Editing a minibinder against a bacterial acyltransferase domain

The target was a bacterial 2-oxoacid dehydrogenase acyltransferase catalytic domain-containing protein.

Target sequence: MAIGDRSDGVRLRKLPGFRKMFPYLMRTRTESVIYHSQRLRIGKTLAWLDTANAAWEKKISLFHVVLAAGVRTLALRPEANRFVVGRRIYQRRTIDLSFIVKRELNEQAAETTVKVTFDPRSTIADVVERVSSVVQGTKRSTSSRDEGASNIVTRLPRCLIRLATGAVRTLDYFGLLPASFTKGDALYTSAFLANLGSIGADAVFHHLFEWGNAPFFVTVGRRKKEPVINERGELKVEDVMNLKFSLDERISDGVYFRATIDLLSDLIENPEKLEVPPESLPDPFALS

Starting binder sequence: DDDEMDEFFDTMRPLLRKFLKIVEEFFKYGLNDPKLRKKYKKQFKKLKKEEIREHKRLIKLYKANADEVSFPFNEVGTMIKFFIALN

Predicted complex (target, then binder):
């Protein structure tokens, strides 16, 4: 581990001065959040899913497309995979996505958060397989790390709980949390995603967490039919899906975020692009 | 060009590494041996003296940011005091 580096990220020292000032001006992720709503036209995506699922052994969901597009976007646009701790901006070492799964399909079923690390060159098939492997492992476990830690913490006196959380926050601030902790905690992640479409809800804006270092929270709405004016100016009823982003503005500028969201949108709307790995990837650590 | 808080980081990281090393050794060797617990209590007391000294120095260095400097020192101090009392 290099001096000044974290187990989960590399300090970016070669950033423009104005970028380096943002963590001084906005001390918390909660203060730094900006919100963006994106409506996706998913007609082609749904057609692609029908074709792929007729041929594919494992079922591919719309959420898998969102995840795969997220992986590809973060791989191609590494400024989106930065995070802030204290007064420093870091490049995350891995592409991690955290999301909630239900262990059973009913209201009483326990929900668990999974965090999955993806190869930057992943295709959608790779993402489906990786997610399936992690979800199957979670279903076989009698407890997850988060569940085990929660059980221990809830049994402690409140003064020890305060000491333990203070210790974690202090070690995190100075980049001294061990890799086992950051890998195991779902809020130390590139993005947290909530699939609200799976429960029939549309997307909502969600806050960012001060715990952990996640710079994005993305809610994925239900698919629905809406009137859309197309490029010819014609009113048509189309299948759409809303995404709502909450993001830490300290990690990059608005032009970069716009281009990043445009790329994500294009990949979700045109998922055949995710069937092959990227031709090349930028060096995420060039500014370290 | 350098982060203005680099001296704060460069001071606190080694102090925290010393703390973590003592804690690791205490849990590995010292839990059930009263003589080793006394040894680790002395090490935590020595570290507490270092924490106080560096806290005073850094408050003078970072006058305008004294609250930001004091928060981590107060947390580290509390952690060290906990282990002194435990032993």
């Amino acid at each position: 581990m290099a001096i000044g580096d974290r187990s989960d990220g590399v300090r970016l020292r070669k950033l423009p001065g104005f970028r380096k000032m943002f963590p001084y001006l906005m001390r918390t992720r909660t203060e730094s959040v900006i919100y963006h709503s994106q409506r996706l036209r998913i007609g082609k995506t749904l057609a692609w899913l029908d074709t792929a699922n007729a041929a594919w052994e494992k079922k591919i969901s719309l959420f898998h497309v969102v995840l795969a597009a997220g992986v590809r976007t973060l791989a191609l646009r590494p400024e989106a995979n930065r995070f802030v701790v204290g007064r420093r901006i870091y490049q995350r070492r891995t592409i991690d996505l955290s999301f909630i799964v239900k262990r059973e399909l009913n209201e009483q079923a326990a929900e668990t958060t999974v965090k999955v690390t993806f190869d930057p060159r992943s295709t959608i098939a790779d993402v489906v397989e990786r997610v399936s492997s992690v979800v199957q492992g979670t279903k076989r476990s009698t407890s997850s790390r988060d569940e085990g830690a929660s059980n221990i913490v809830t049994r402690l006196p409140r003064c020890l709980i305060r000491l333990a959380t203070g210790a974690v926050r202090t070690l995190d601030y100075f980049g001294l949390l061990p890799a086992s902790f950051t890998k195991g905690d779902a809020l130390y992640t590139s993005a947290f995603l909530a699939n609200l479409g799976s429960i029939g809800a549309d997307a909502v804006f969600h806050h960012l967490f001060e715990w952990g270092n996640a710079p994005f929270f993305v809610t994925v709405g239900r698919r629905k039919k809406e009137p859309v004016i197309n490029e010819r100016g014609e009113l048509k009823v189309e299948d759409v899906m809303n995404l709502k982003f909450s993001l830490d503005e300290r990690i990059s500028d608005g032009v970069y975020f716009r281009a990043t969201i445009d790329l994500l949108s294009d990949l979700i709307e045109n998922p055949e692009k995710l069937e092959v790995p990227p031709e090349s990837l930028p060096d995420p650590f060039a500014l370290s | 060009d350098d982060d203005e808080m680099d001296e704060f980081f460069d001071t606190m990281r080694p102090l925290l590494r010393k703390f973590l090393k003592i804690v690791e050794e205490f849990f590995k060797y010292g839990l059930n041996d009263p003589k080793l617990r006394k040894k680790y209590k002395k090490q935590f007391k020595k570290l507490k003296k270092e924490e106080i000294r560096e806290h005073k120095r850094l408050i003078k260095l970072y006058k305008a940011n004294a609250d930001e400097v004091s928060f981590p020192f107060n947390e580290v101090g509390t952690m060290i005091k906990f282990f002194i009392a435990l032993n």

All structures and binding effects described here were predicted by computation, and none was measured in a laboratory.

Round 1 changed the binder's Glu4 to Asp, Met79 to Lys and Phe82 to His, which left its predicted hold on the target far looser than that of the starting design. Glu4, in the opening loop, had lain against the target's Tyr24. In the binder's third helix, Met79 had rested on the target's Leu163 and Ala167, and Phe82 on Leu160 and Leu163. The variant could not be placed on the target with confidence. Putting charged and polar groups against this hydrophobic patch was a plausible cause, although the three effects could not be separated.

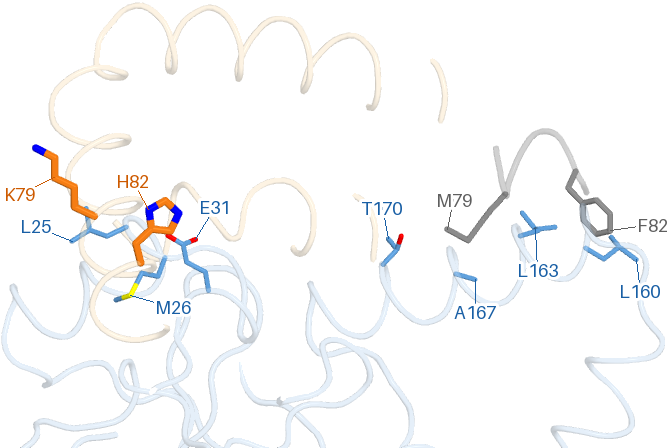
Phe82 to His and Met79 to Lys, laid onto the earlier pose near the target's Leu160, Leu163 and Ala167, with old side chains gray, new ones orange and target residues blue. The close-ups each come from a single predicted structure, whose polar contacts are dashed; the text counts only contacts that most of the models share.

Given the edit of round 2, Leu16 to Gln, the variant was expected to fall far short of the best design so far in binding. Leu16, in the binder's first helix, had nestled among the target's Thr170, Phe174 and Leu176, and without it no reliable arrangement of the complex emerged. Glutamine is of similar size, but its amide needs hydrogen-bond partners that this largely nonpolar site probably could not supply.

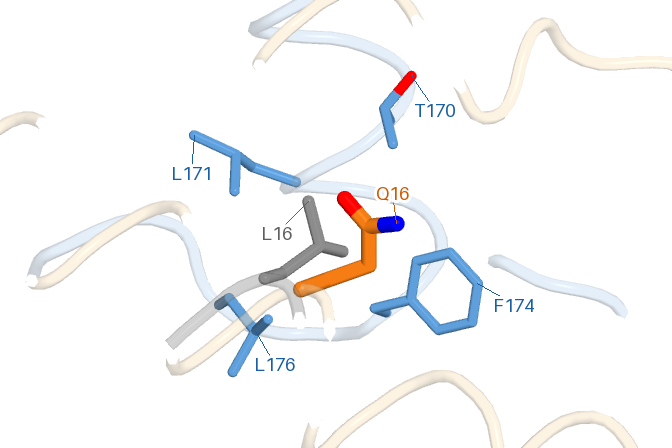
Leu16 to Gln beside the target's Thr170, Leu171, Phe174 and Leu176.

In round 3, Phe82 to Glu was a predicted loss for binding. The phenyl ring had covered the target's Leu160 and Leu163, whereas glutamate reached only Leu163. The binder's Glu4 also parted from the target's Tyr24. A carboxylate was presumably a poor substitute for a broad nonpolar face against two leucines.

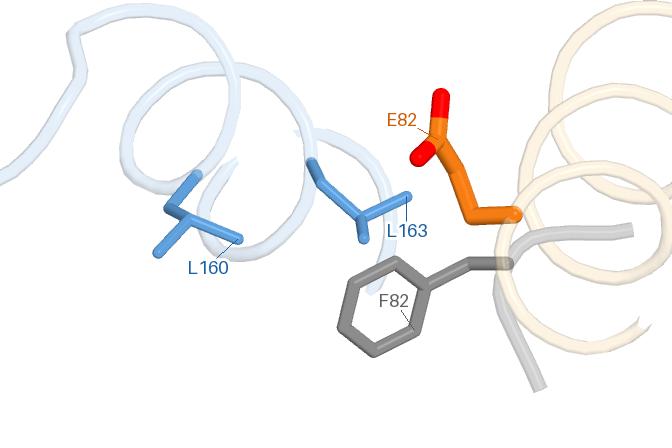
Phe82 to Glu beside the target's Leu160 and Leu163.

In silico, the edit of round 4, Phe9 to Trp, left affinity about the same, and it was not kept. Phe9, in the first helix, had touched the target's Arg88, Tyr173 and Phe174, and tryptophan retained all but Tyr173. Elsewhere, the binder's Leu16 gained the target's Leu171, while Glu4 lost Tyr24 and Asp6 lost its salt bridge to Arg11. The site appeared to accept a larger aromatic ring without rewarding it.

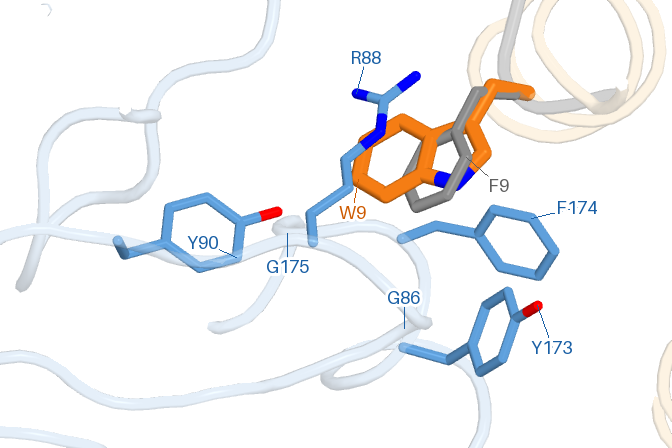
Phe9 to Trp with the target's Arg88, Tyr173 and Phe174.

Round 5 tested Phe9 to Leu, Arg13 to Leu and Met79 to Ile, and the computed verdict was a large loss. No dependable pose was found. The binder's Arg13, in the first helix, had lain along the target's Leu176 and hydrogen-bonded to the backbone of Phe174, a bond that a leucine side chain cannot make. Position 9 also gave up its ring, and position 79 exchanged a flexible chain for a branched one. Any of these might have mattered.

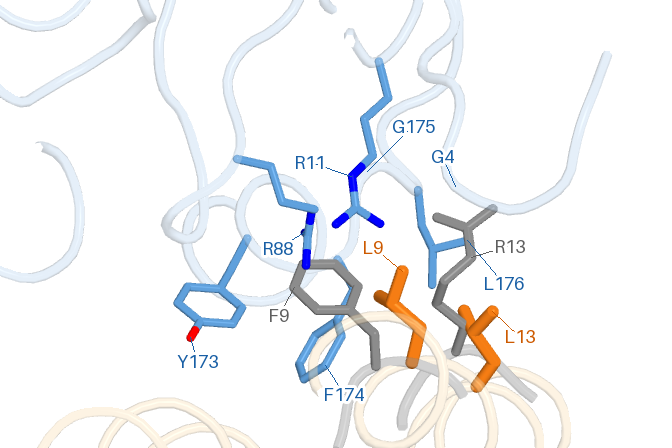
Phe9 to Leu and Arg13 to Leu near the target's Arg88, Tyr173, Phe174 and Leu176.

In round 6, Asp2 to Val, Arg13 to Ala and Leu16 to Phe left the modelled hold far looser than in the best design so far. The binder's Asp2, in the opening loop, had formed a salt bridge with the target's Arg13, which valine could not replace. Alanine removed the side chain that had bonded to the target's Phe174, and phenylalanine may have crowded the site at position 16. With the binder's placement now uncertain, no single cause could be identified.

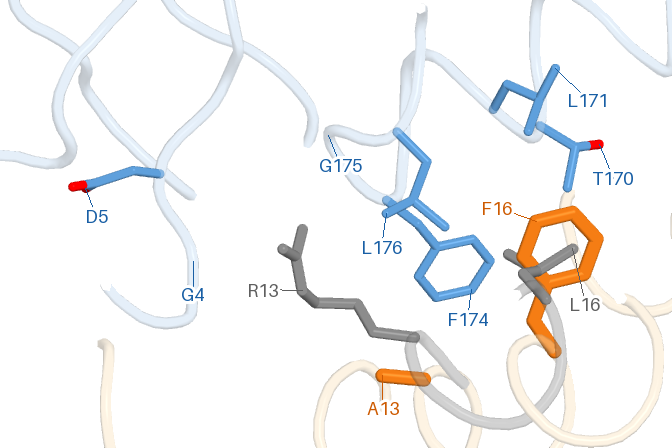
Leu16 to Phe and Arg13 to Ala near the target's Thr170, Phe174 and Leu176.

Given Phe9 to Ile, Arg17 to Leu and Glu68 to Pro, the variant of round 7 was expected to bind far less well than the best design so far. Arg17, in the first helix, had touched the target's Leu176. Glu68, in the third, had made a salt bridge with the target's Arg87 and a hydrogen bond with Tyr173. Proline offers neither and can distort a helix, and the ring at position 9 was gone too. These remained possible explanations only, as the model settled on no trustworthy complex.

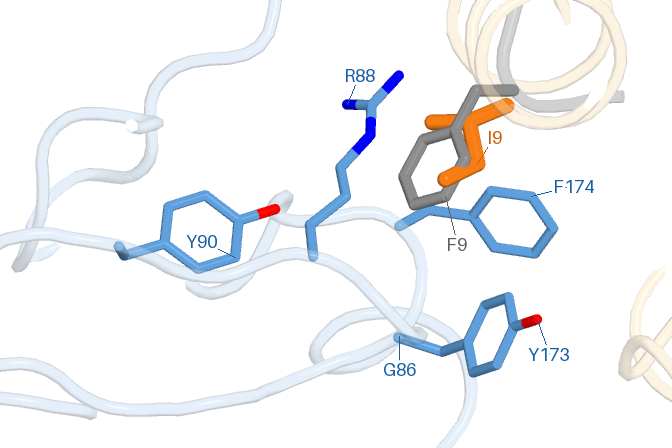
Phe9 to Ile near the target's Arg88, Tyr173 and Phe174.

In round 8, Phe9 to Ser, Glu68 to Gln and Phe82 to Tyr together were a large predicted loss for binding, with no credible pose. Serine was too small to replace the ring at position 9, glutamine lacked the charge to pair with the target's Arg87, and tyrosine brought a hydroxyl toward the target's leucines. Every variant without an aromatic residue at position 9 had fared badly, but each had carried other edits as well.

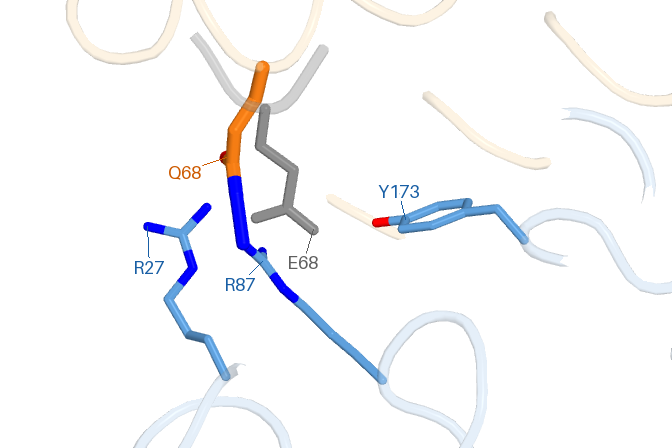
Glu68 to Gln with the target's Arg27, Arg87 and Tyr173.

In silico, Phe82 to Tyr alone, in round 9, lowered affinity, though less than the preceding combination had. Like glutamate, tyrosine kept the target's Leu163 and lost Leu160. The binder's Leu20, Glu75 and Thr78 picked up the target's Leu176, Gly166 and Leu163, respectively, while Glu4 lost Tyr24 and Leu16 lost Thr170. The two single edits at position 82 suggested that it needed a wholly nonpolar side chain spanning both leucines.

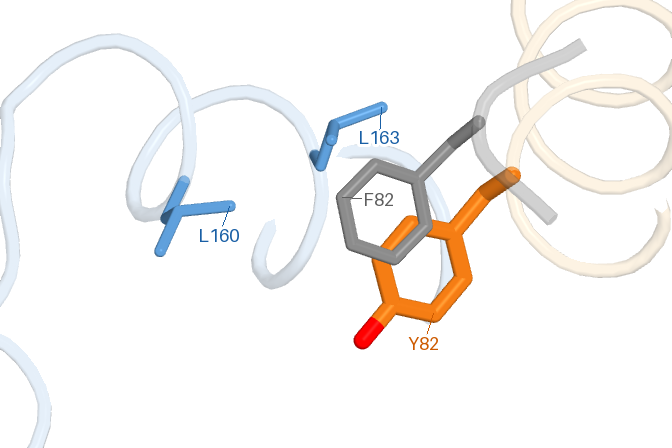
Phe82 to Tyr beside the target's Leu160 and Leu163.

Round 10 tested Pro72 to Met, and the computed verdict was a large gain. Proline, in the third helix, had touched only the target's Phe174, whereas methionine extended across Thr170, Tyr173 and Phe174. The longer chain probably filled unused space, and removing proline may also have steadied the helix. Glu4 again left the target's Tyr24, so that contact seemed dispensable. This variant became the best design so far.

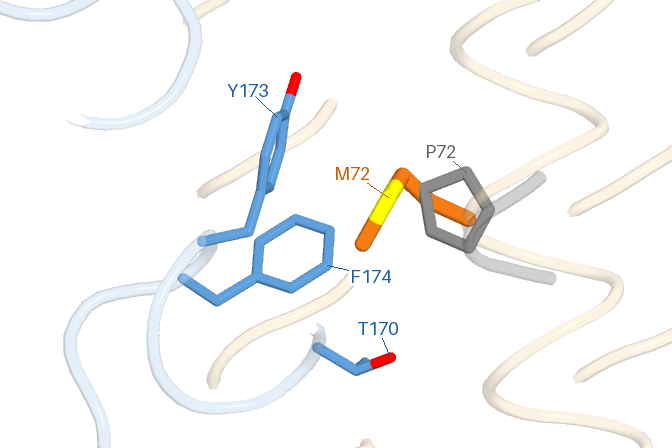
Pro72 to Met with the target's Thr170, Tyr173 and Phe174.

In round 11, Asp3 to Trp left the predicted hold tighter than in the Met72 design, and it was carried forward. In that design, Asp3 of the opening loop had only grazed the target's Tyr24. Tryptophan lay against the target's Lys20, Met21 and Tyr24, and its backbone hydrogen-bonded to Tyr24. The binder's Glu4 also gained a salt bridge with Lys20. The broad indole likely anchored the loop on the nonpolar parts of these side chains.

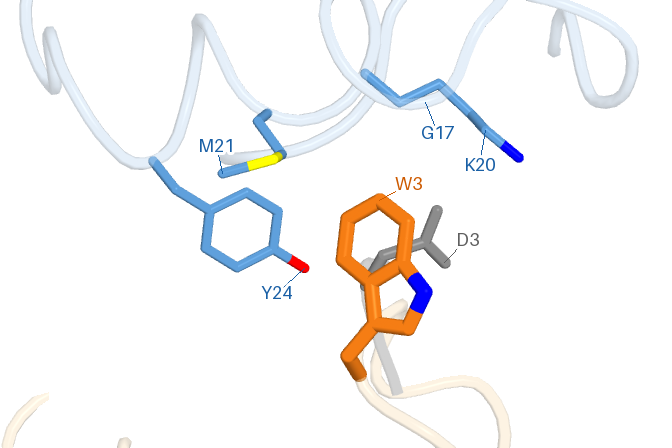
Asp3 to Trp with the target's Lys20, Met21 and Tyr24.

Given Leu16 to Lys, the variant of round 12 was expected to fall far below the best design so far in binding. Leucine had been sitting against the target's Phe174 and Leu176, and the lysine variant had no convincing bound position. As with glutamine, the likely cost was burying a polar group in a hydrophobic site, which the earlier improvements did not offset.

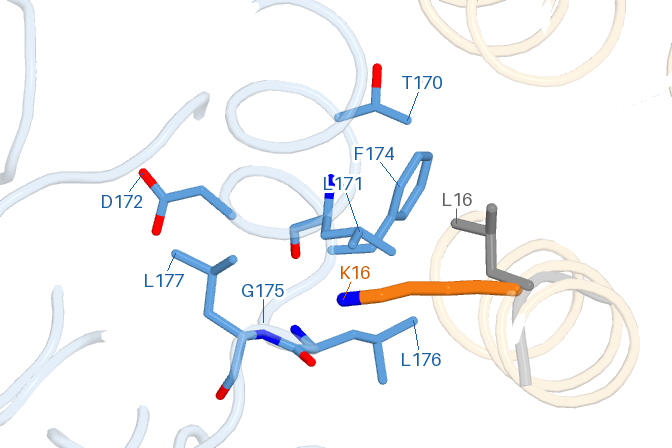
Leu16 to Lys, laid onto the earlier pose near the target's Thr170, Leu171, Phe174 and Leu176.

In round 13, Phe19 to Trp, Leu20 to Met and Met72 to Trp were together a predicted gain for binding, and all were kept. In the first helix, Phe19 had made no lasting contact, and Trp19 just brushed the target's Leu171, on which Met20 rested as leucine had. Trp72 kept methionine's partners and added the target's Arg169. The binder's Leu16 regained the target's Thr170, while Phe8 lost Tyr173, Asp67 lost a salt bridge to Arg27, and Glu68 no longer lay against Arg87. Wider coverage at position 72 may have helped, but no variant isolated it.

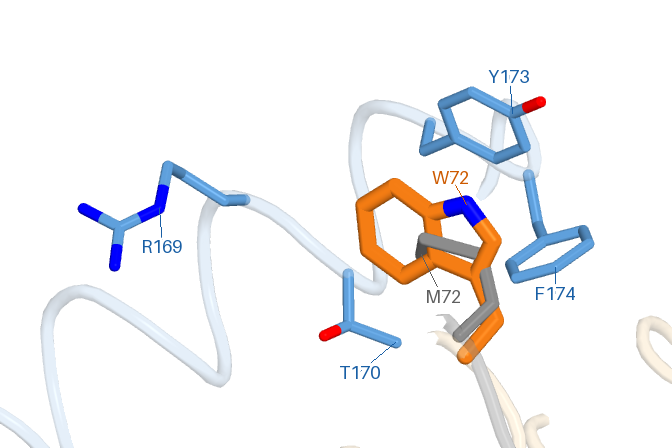
Met72 to Trp with the target's Arg169, Thr170, Tyr173 and Phe174.

In silico, Arg17 to Ile, in round 14, made little difference to affinity, and it was not adopted. Both side chains touched the target's Leu176, which suggested that this position supplied nonpolar contact and did not depend on its charge.

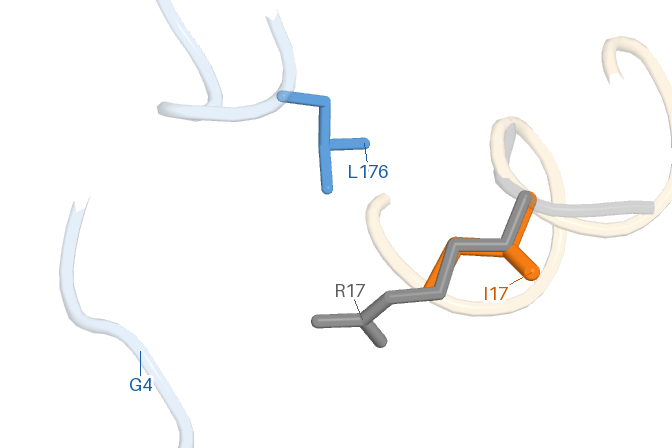
Arg17 to Ile with the target's Gly4 and Leu176.

The best design overall came from round 13 and carried Asp3 to Trp, Phe19 to Trp, Leu20 to Met and Pro72 to Trp. It was predicted to bind far better than the starting design, through a confidently modelled interface.

Final binder sequence: DDWEMDEFFDTMRPLLRKWMKIVEEFFKYGLNDPKLRKKYKKQFKKLKKEEIREHKRLIKLYKANADEVSFWFNEVGTMIKFFIALN

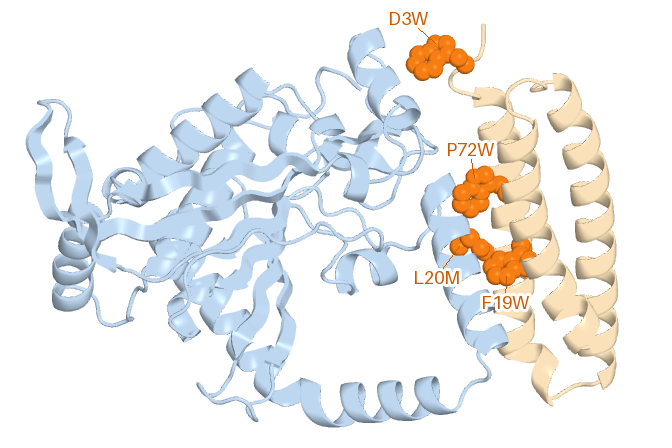
The final complex, with the target pale blue, the binder pale orange and the side chains that differ from the start as orange spheres.

The predictions favored a binder that covered the target's largely hydrophobic surface from Leu160 to Leu176, especially around Phe174. On the binder, this meant leucine at position 16, phenylalanine at 82, a large nonpolar side chain such as methionine or tryptophan at 72, and probably an aromatic ring at 9. Tryptophan at 3 added a second anchor around the target's Tyr24, while position 17 accepted arginine or isoleucine. The binder's Met79 and the polar links from Asp6, Arg13 and Glu68 persisted in the final design, though none was tested alone. The clearest things to avoid were polar or charged side chains at 16 and 82, where even one added hydroxyl on Phe82 weakened predicted binding.